Substitutions in a nanobody against a Brucella recombinase

The nanobody covered a mostly helical surface of a Brucella recombinase, where nonpolar and acidic side chains lay close together. All structures were computed, and each change in binding reflected a prediction model's assessment of the interface, with nothing measured.

Target sequence, possibly a single domain: MYSAFLRRQEGRKPSYDRKQLNAVQDMLAMGAGTSEIAKATGLTRQTVIRIGKDPVKADQTLKQWEPQGYDMQRKC

Starting binder: QVKLEESGGGLVQAGGSLRLSCAASERTDRISGMAWFRQAPGAEREFVAVITWLRDKIYYADSVKGRFTISRDNAKVTVYLQMNNLKREDTAVYFCAVTYGDVNLKAARNYVYWGQGTQVTVSS

Predicted starting complex, target first:
Amino acid sequence: MYSAFLRRQEGRKPSYDRKQLNAVQDMLAMGAGTSEIAKATGLTRQTVIRIGKDPVKADQTLKQWEPQGYDMQRKC
Amino acid sequence: QVKLEESGGGLVQAGGSLRLSCAASERTDRISGMAWFRQAPGAEREFVAVITWLRDKIYYADSVKGRFTISRDNAKVTVYLQMNNLKREDTAVYFCAVTYGDVNLKAARNYVYWGQGTQVTVSS
Repeated sequence: MYSAFLRRQEGRKPSYDRKQLNAVQDMLAMGAGTSEIAKATGLTRQTVIRIGKDPVKADQTLKQWEPQGYDMQRKC
Repeated sequence: QVKLEESGGGLVQAGGSLRLSCAASERTDRISGMAWFRQAPGAEREFVAVITWLRDKIYYADSVKGRFTISRDNAKVTVYLQMNNLKREDTAVYFCAVTYGDVNLKAARNYVYWGQGTQVTVSS
């Protein structure tokens, strides 16, 4: 059985930041193609597809690697 | 199964205002967005506006930006469309619709449940 320590280390740091994630989601919502989004954001098309497939998971993955108390999310 | 009921349509002078409401009959824990579409006689159904639950994002068709405002009620599964400065070109049946996706929200095919529609008529 894996410990909690080992489970946390099985995740990988995402290849995108908060700004890129928001841009991908906005462009996908408006119907932009994945190649267009990849060029606009500097991400691979595969990353864009993965974000679009499960945006909740993409957000949660990014949050695991962000510092706690990133207060720009709610206080601004 | 979600049932949608639109209300608030009617006859209004050009330059006037109307507020549409759409109430969902069931819990919407998995709904990702609710939208308004419209259809004029002889035309295809046209995207108007959508509000999403995940990020509270709002998107408008270019033809209504600055004149229409979509909003939702935090306590109910109810979405509103405030329509100001109405034009004759806004005359249509307005439909409320529900999506479970976050992609290509202007496309009607991505909406699963639809209301029966409410008529908006803008006179000269």

Numbering runs sequentially along each chain, and residues belong to the binder unless marked as the target's. Initially, Arg55 and Lys57 in CDR2 formed salt bridges with target Asp26, while the CDR3 backbone hydrogen-bonded to target Leu28 and Ala29. Each candidate was made from the template, the best design so far, and its substitutions were kept only if predicted binding improved.

Candidate 1. With Asp102 to Glu and Leu105 to Tyr in CDR3, the binder was predicted to underperform the template. Asp102 had only grazed the target, whereas Leu105 had rested against target Ala29. No reliable pose emerged to explain the loss.

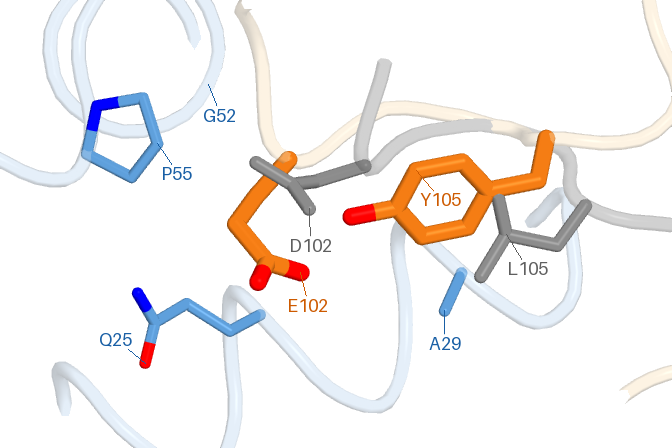
Asp102 to Glu and Leu105 to Tyr are shown with target Gln25, Ala29, Gly52 and Pro55, with old side chains gray, new ones orange and target residues blue. The close-ups each come from a single predicted structure, whose polar contacts are dashed; some don't hold up in repeat predictions, and the text doesn't count them.

Candidate 2. The computed consequence of Asp102 to Arg and Leu105 to His was weakened binding. The pose was again uncertain. Both candidates so far had replaced Leu105 with a polar ring, perhaps a poor match for the methyl group of target Ala29.

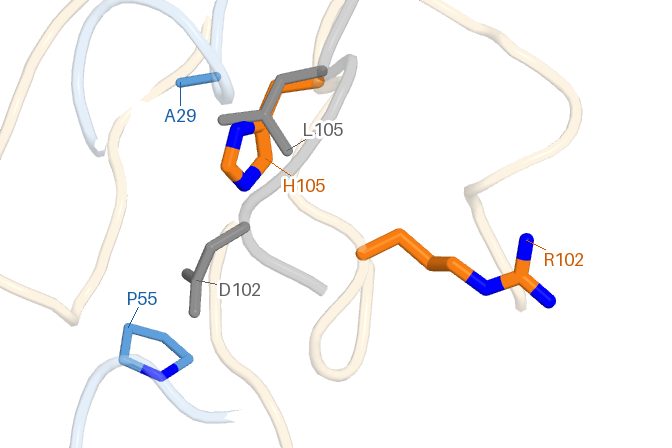
Asp102 to Arg and Leu105 to His are overlaid on the template's pose beside target Ala29 and Pro55.

Candidate 3. Predicted binding with Trp53 to Glu in CDR2 and Asp102 to Ile improved, making this the template. Position 53 had no steady contact before or after, but Ile102 now lay against target Pro55. A hydrocarbon side chain probably suited the proline ring better than a carboxylate, although neither substitution was tested alone.

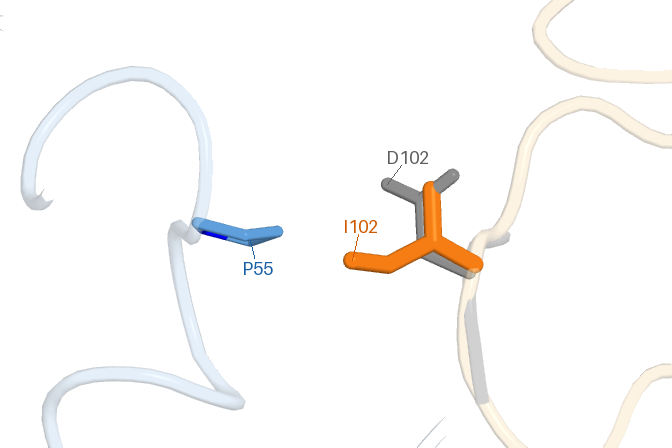
Asp102 to Ile is shown with target Pro55.

Candidate 4. Introducing Ile102 to Met and Asn104 to Leu was predicted to weaken binding. Met102 reached target Gln25 and Leu28 as well as Pro55, and Leu104 kept the asparagine's contacts. Elsewhere, Lys57 lost its salt bridge to target Asp26 and Lys106 left target Met30, which may have outweighed the gains.

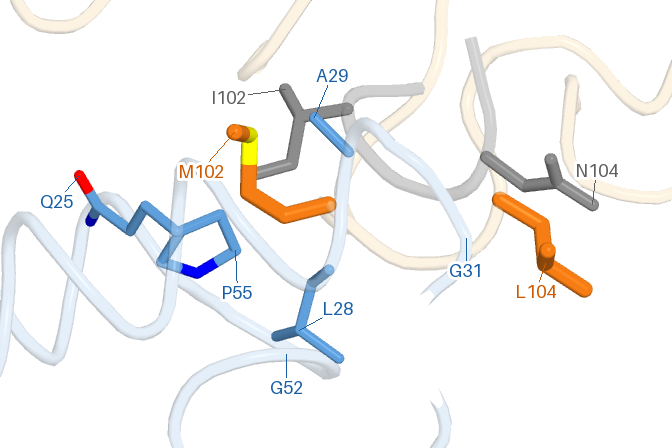
Ile102 to Met and Asn104 to Leu appear with target Gln25, Leu28, Gly31 and Pro55.

Candidate 5. The modelled affinity of the variant with Gly33 to Ala in CDR1 and Gly101 to Thr in CDR3 came out ahead, and both were kept. Neither position steadily touched the target before or after, so contacts did not explain the gain. Replacing flexible glycines may have steadied the loops.

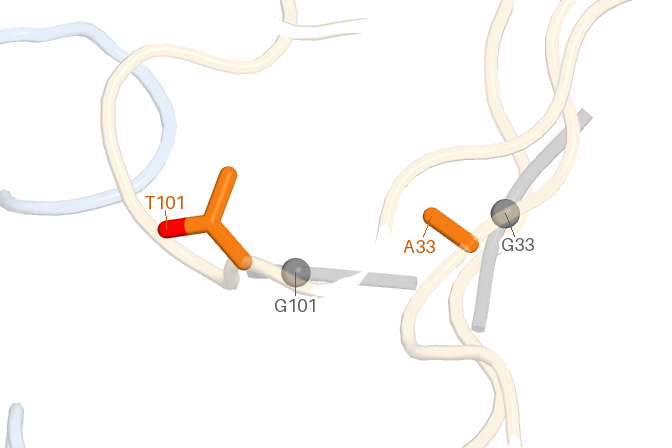
Gly33 to Ala and Gly101 to Thr are shown, with no target residue near enough to draw.

Candidate 6. With Lys57 to Asn and Ile102 to His, the binder fell short of the template in predicted binding. Position 57 made only glancing contact either way. Ile102 had by now nestled against target Leu28, Gly52 and Pro55, and histidine kept only the last, suggesting that its polar ring fitted poorly. Arg55 also lost its salt bridge.

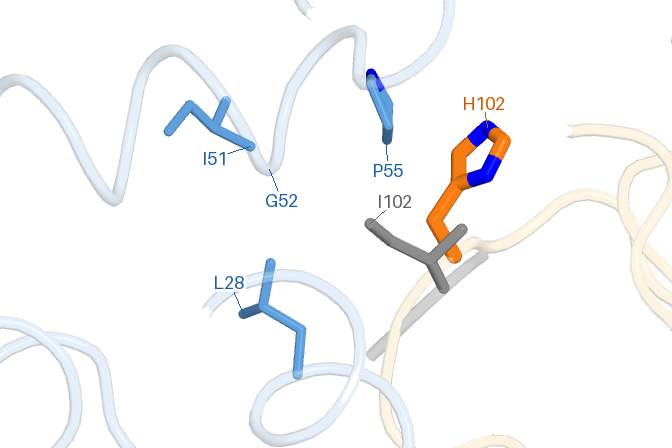
Ile102 to His is shown with target Leu28, Ile51, Gly52 and Pro55.

Candidate 7. Val103 to Arg and Asn104 to Gly resulted in weaker predicted binding. Arginine still touched target Leu28, while glycine kept the backbone hydrogen bonds but lost contact with target Gly31. Either a charge beside a nonpolar residue or a looser loop could have been responsible.

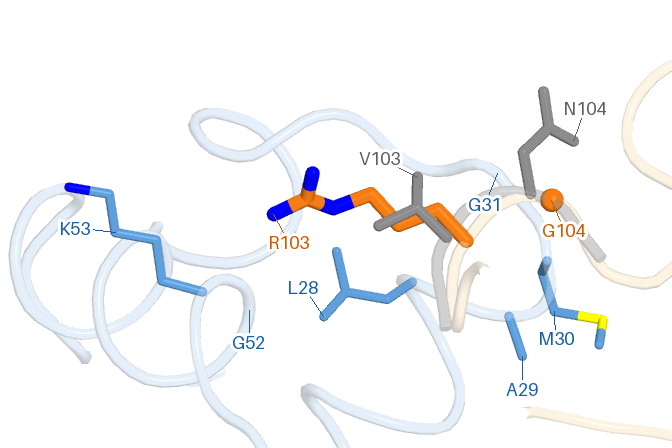
Val103 to Arg and Asn104 to Gly appear with target Leu28, Ala29, Gly31 and Lys53.

Candidate 8. Modelled binding with Thr99 to Ser and Asn104 to Gly held, leaving the template unchanged. Position 99 in CDR3 stayed off the interface, and Gly104 retained the backbone bond to target Leu28, which needs no side chain. This tolerance pointed to Arg103 as the likelier liability in candidate 7.

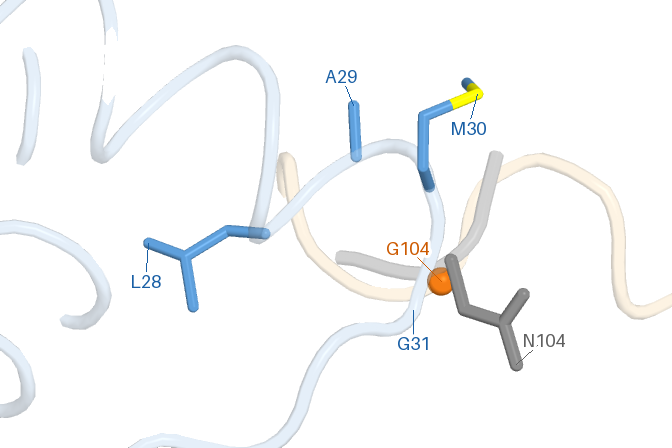
Asn104 to Gly is shown with target Leu28, Ala29, Met30 and Gly31.

Candidate 9. Introducing Asp29 to Ala in CDR1 and Thr101 to Glu was predicted to improve binding, and this became the template. Neither old residue had made steady contact. The binder's Ala29 merely brushed target Val56, but Glu101 settled against target Lys53, plausibly helped by their opposite charges. Ser32 also met target Pro55, and Ile102 gained a backbone bond to target Gly52. The two substitutions' contributions could not be separated.

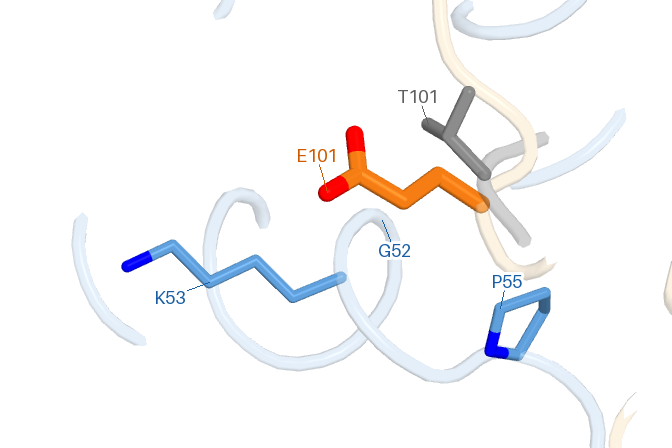
Thr101 to Glu appears with target Gly52, Lys53 and Pro55, with the old binder overlaid on the new pose.

Candidate 10. The computed affinity of the variant with Glu101 to Gly and Val103 to Arg came out behind. The contact with target Lys53 disappeared, as did the bond from Ile102 to target Gly52. Arg103 added contact with target Leu28, but a more positive loop probably sat less well near the lysine.

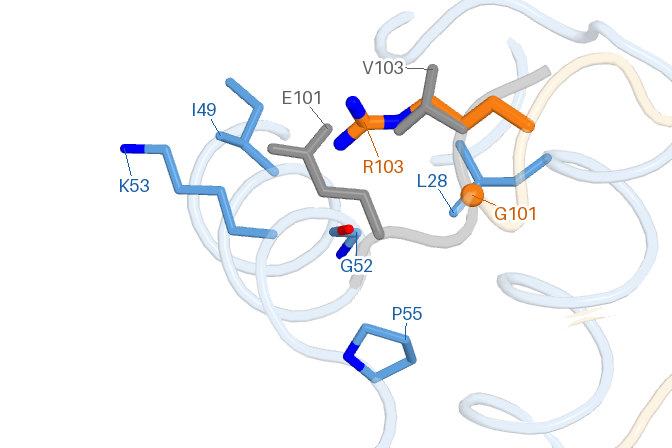
Glu101 to Gly and Val103 to Arg appear with target Leu28, Gly52 and Lys53.

Candidate 11. With Leu54 to Phe in CDR2 and Ile102 to His, the binder was predicted to underperform. The pose shifted, and Phe54 added target Gln25 and Val56 to the leucine's contacts. As in candidate 6, however, His102 held only target Pro55 and Arg55 lost its salt bridge, which cast further suspicion on histidine.

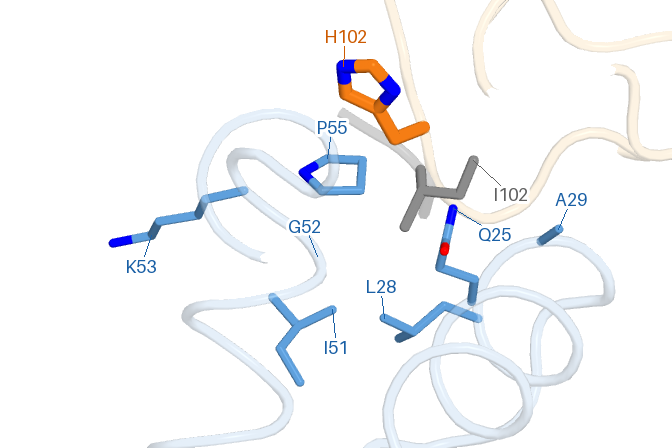
Ile102 to His is shown with target Leu28, Ala29, Gly52 and Pro55.

Candidate 12. The modelled consequence of Arg55 to Pro and Glu101 to Asp was greatly weakened binding. Arg55 had hydrogen-bonded to target Asn22 and paired with target Asp26. Proline, lacking both charge and hydrogen-bond donors, only leaned on target Gln25 in a shifted pose. The shorter Asp101 no longer reached target Lys53.

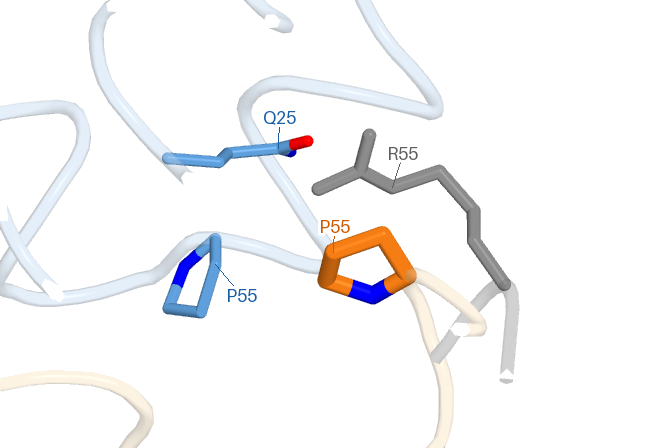
Arg55 to Pro appears with target Gln25 and Pro55, with the old binder overlaid on the new pose.

Candidate 13. Predicted binding with Leu54 to Tyr and Asn104 to Ser worsened sharply. Leu54 had lain against target Pro55 and Asp59, whereas tyrosine turned to target Gln25 and hydrogen-bonded to its backbone. Ser104 kept its backbone bond but left target Gly31. Since position 104 had tolerated glycine, the bulky tyrosine seemed the likelier cause.

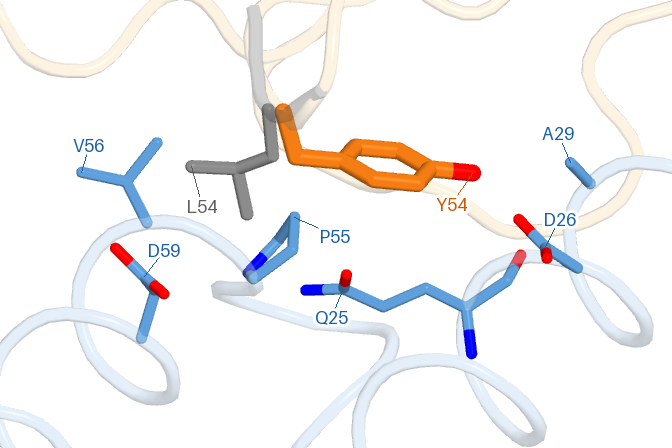
Leu54 to Tyr is shown with target Gln25, Pro55, Val56 and Asp59.

Candidate 14. Introducing Glu53 to Asn and Arg55 to Asn was predicted to weaken binding severely. Position 53 had little contact to lose. Asn55 hydrogen-bonded to target Asp59 instead of engaging target Asn22 and Asp26, and was probably too short and neutral to stand in for arginine.

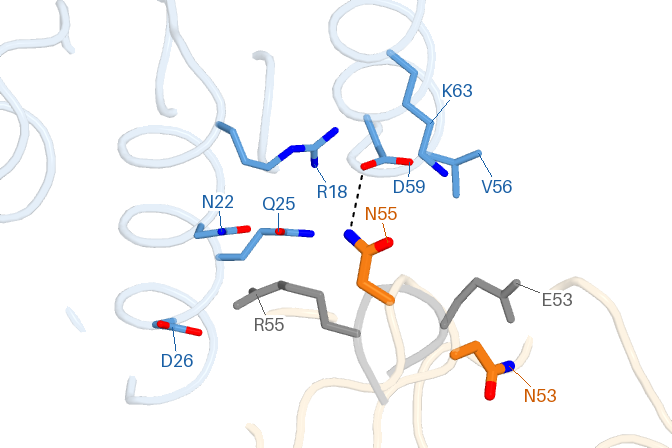
Glu53 to Asn and Arg55 to Asn appear with target Asn22, Asp26, Val56 and Asp59.

Candidate 15. The predicted affinity of the variant with Arg30 to Thr in CDR1 and Leu54 to Asp came out far behind. Arg30 had formed a salt bridge with target Asp54, and Leu54 had bordered target Asp59. An acid replacing that leucine might have been repelled, but there was no trustworthy pose to confirm this.

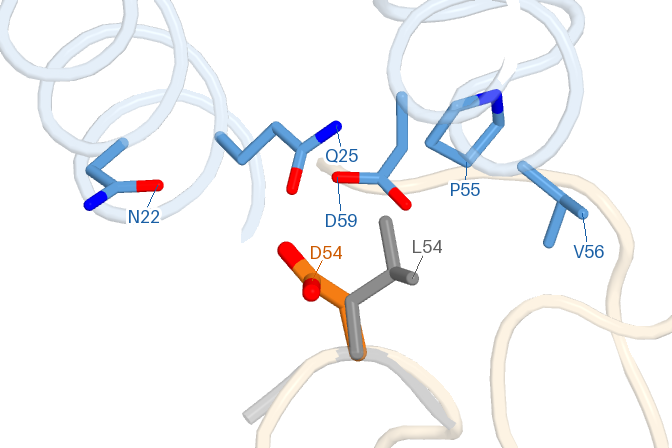
Leu54 to Asp is overlaid on the template's pose beside target Pro55, Val56 and Asp59.

Candidate 16. With Arg55 to Tyr and Asn104 to Ser, the binder fell far below the template in modelled binding. The pose moved, and Tyr55 hydrogen-bonded to target Arg18 and Asp59, while Ser104 maintained backbone pairing. Once more, new hydrogen bonds apparently could not replace the arginine's hold on target Asn22 and Asp26.

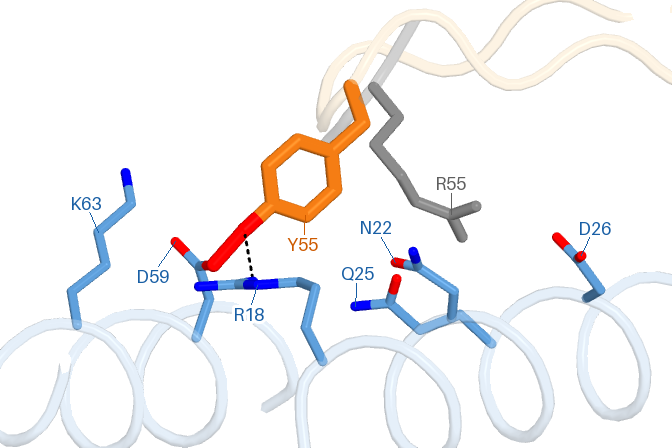
Arg55 to Tyr is shown with target Arg18, Asn22, Asp26 and Asp59.

Candidate 17. Arg30 to Asn and Ile102 to Thr resulted in much weaker computed binding. The pose shifted, the salt bridge to target Asp54 vanished, and Thr102 touched only target Pro55. Threonine is branched like isoleucine but smaller and polar, so it probably filled this nonpolar site poorly.

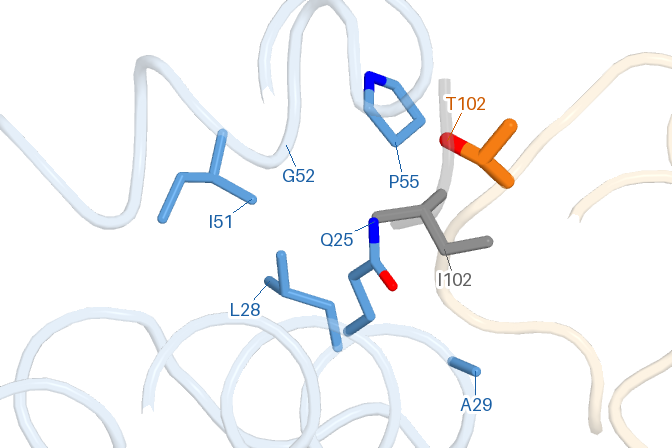
Ile102 to Thr is shown with target Leu28, Ala29, Gly52 and Pro55.

Candidate 18. Predicted binding with Arg30 to Gly and Ser32 to Met held, so the template stayed. The salt bridge to target Asp54 was lost again, while Met32 extended the serine's contact with target Pro55 to target Val56. Either that bridge was dispensable or the added nonpolar contact compensated.

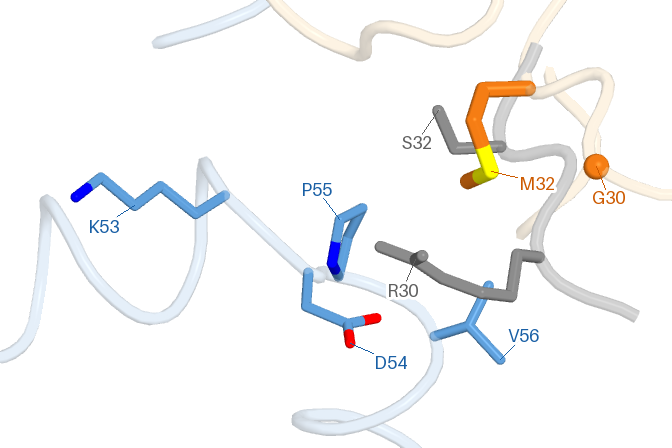
Arg30 to Gly and Ser32 to Met appear with target Lys53, Asp54, Pro55 and Val56.

Candidate 19. Introducing Leu54 to Val and Leu105 to Ser was predicted to weaken binding. Val54 touched target Gln25, Val56 and Asp59 but lost target Pro55. Ser105 kept both the backbone bond and the contact with target Ala29. Both side chains offered less nonpolar surface, and either could have contributed.

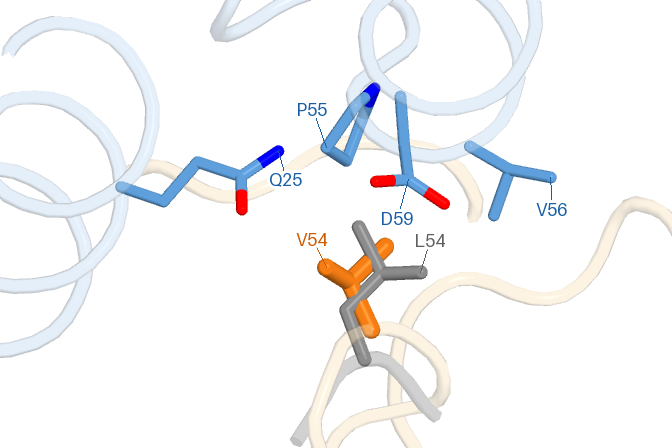
Leu54 to Val is shown with target Gln25, Pro55, Val56 and Asp59.

The best design was candidate 9, which carried Asp29 to Ala, Gly33 to Ala, Trp53 to Glu, Gly101 to Glu and Asp102 to Ile. Its predicted binding was far better than that of the starting binder, and its interface was modelled with moderate confidence.

Final binder: QVKLEESGGGLVQAGGSLRLSCAASERTARISAMAWFRQAPGAEREFVAVITELRDKIYYADSVKGRFTISRDNAKVTVYLQMNNLKREDTAVYFCAVTYEIVNLKAARNYVYWGQGTQVTVSS

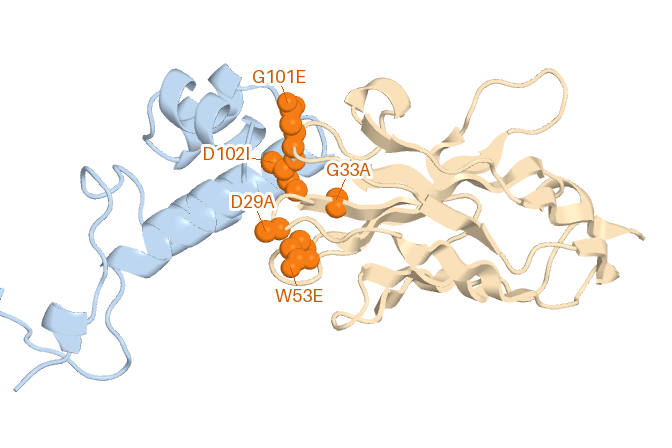
The final complex is shown with the target pale blue, the binder pale orange and side chains that differ from the start as orange spheres.

Because substitutions came in pairs, preferences at single positions remained inferences. In CDR2, the predictions favored Arg55, long and positive, against target Asn22 and Asp26, and the medium-sized, nonpolar Leu54 against target Pro55 and Asp59. In CDR3, they favored Ile102 against target Leu28, Gly52 and Pro55, with Glu101 reaching target Lys53. The backbones of positions 104 and 105 paired with target Leu28 and Ala29, and leucine appeared preferable at 105. Positions 30 and 104 each tolerated glycine in one pairing.

The predictions argued against replacing Arg55, against aromatic, acidic or smaller residues at 54, against polar or charged residues at 102, and against arginine at 103. They favored preserving the arginine salt bridge, the aliphatic packing around target Pro55 and the CDR3 backbone pairing over simply adding contacts.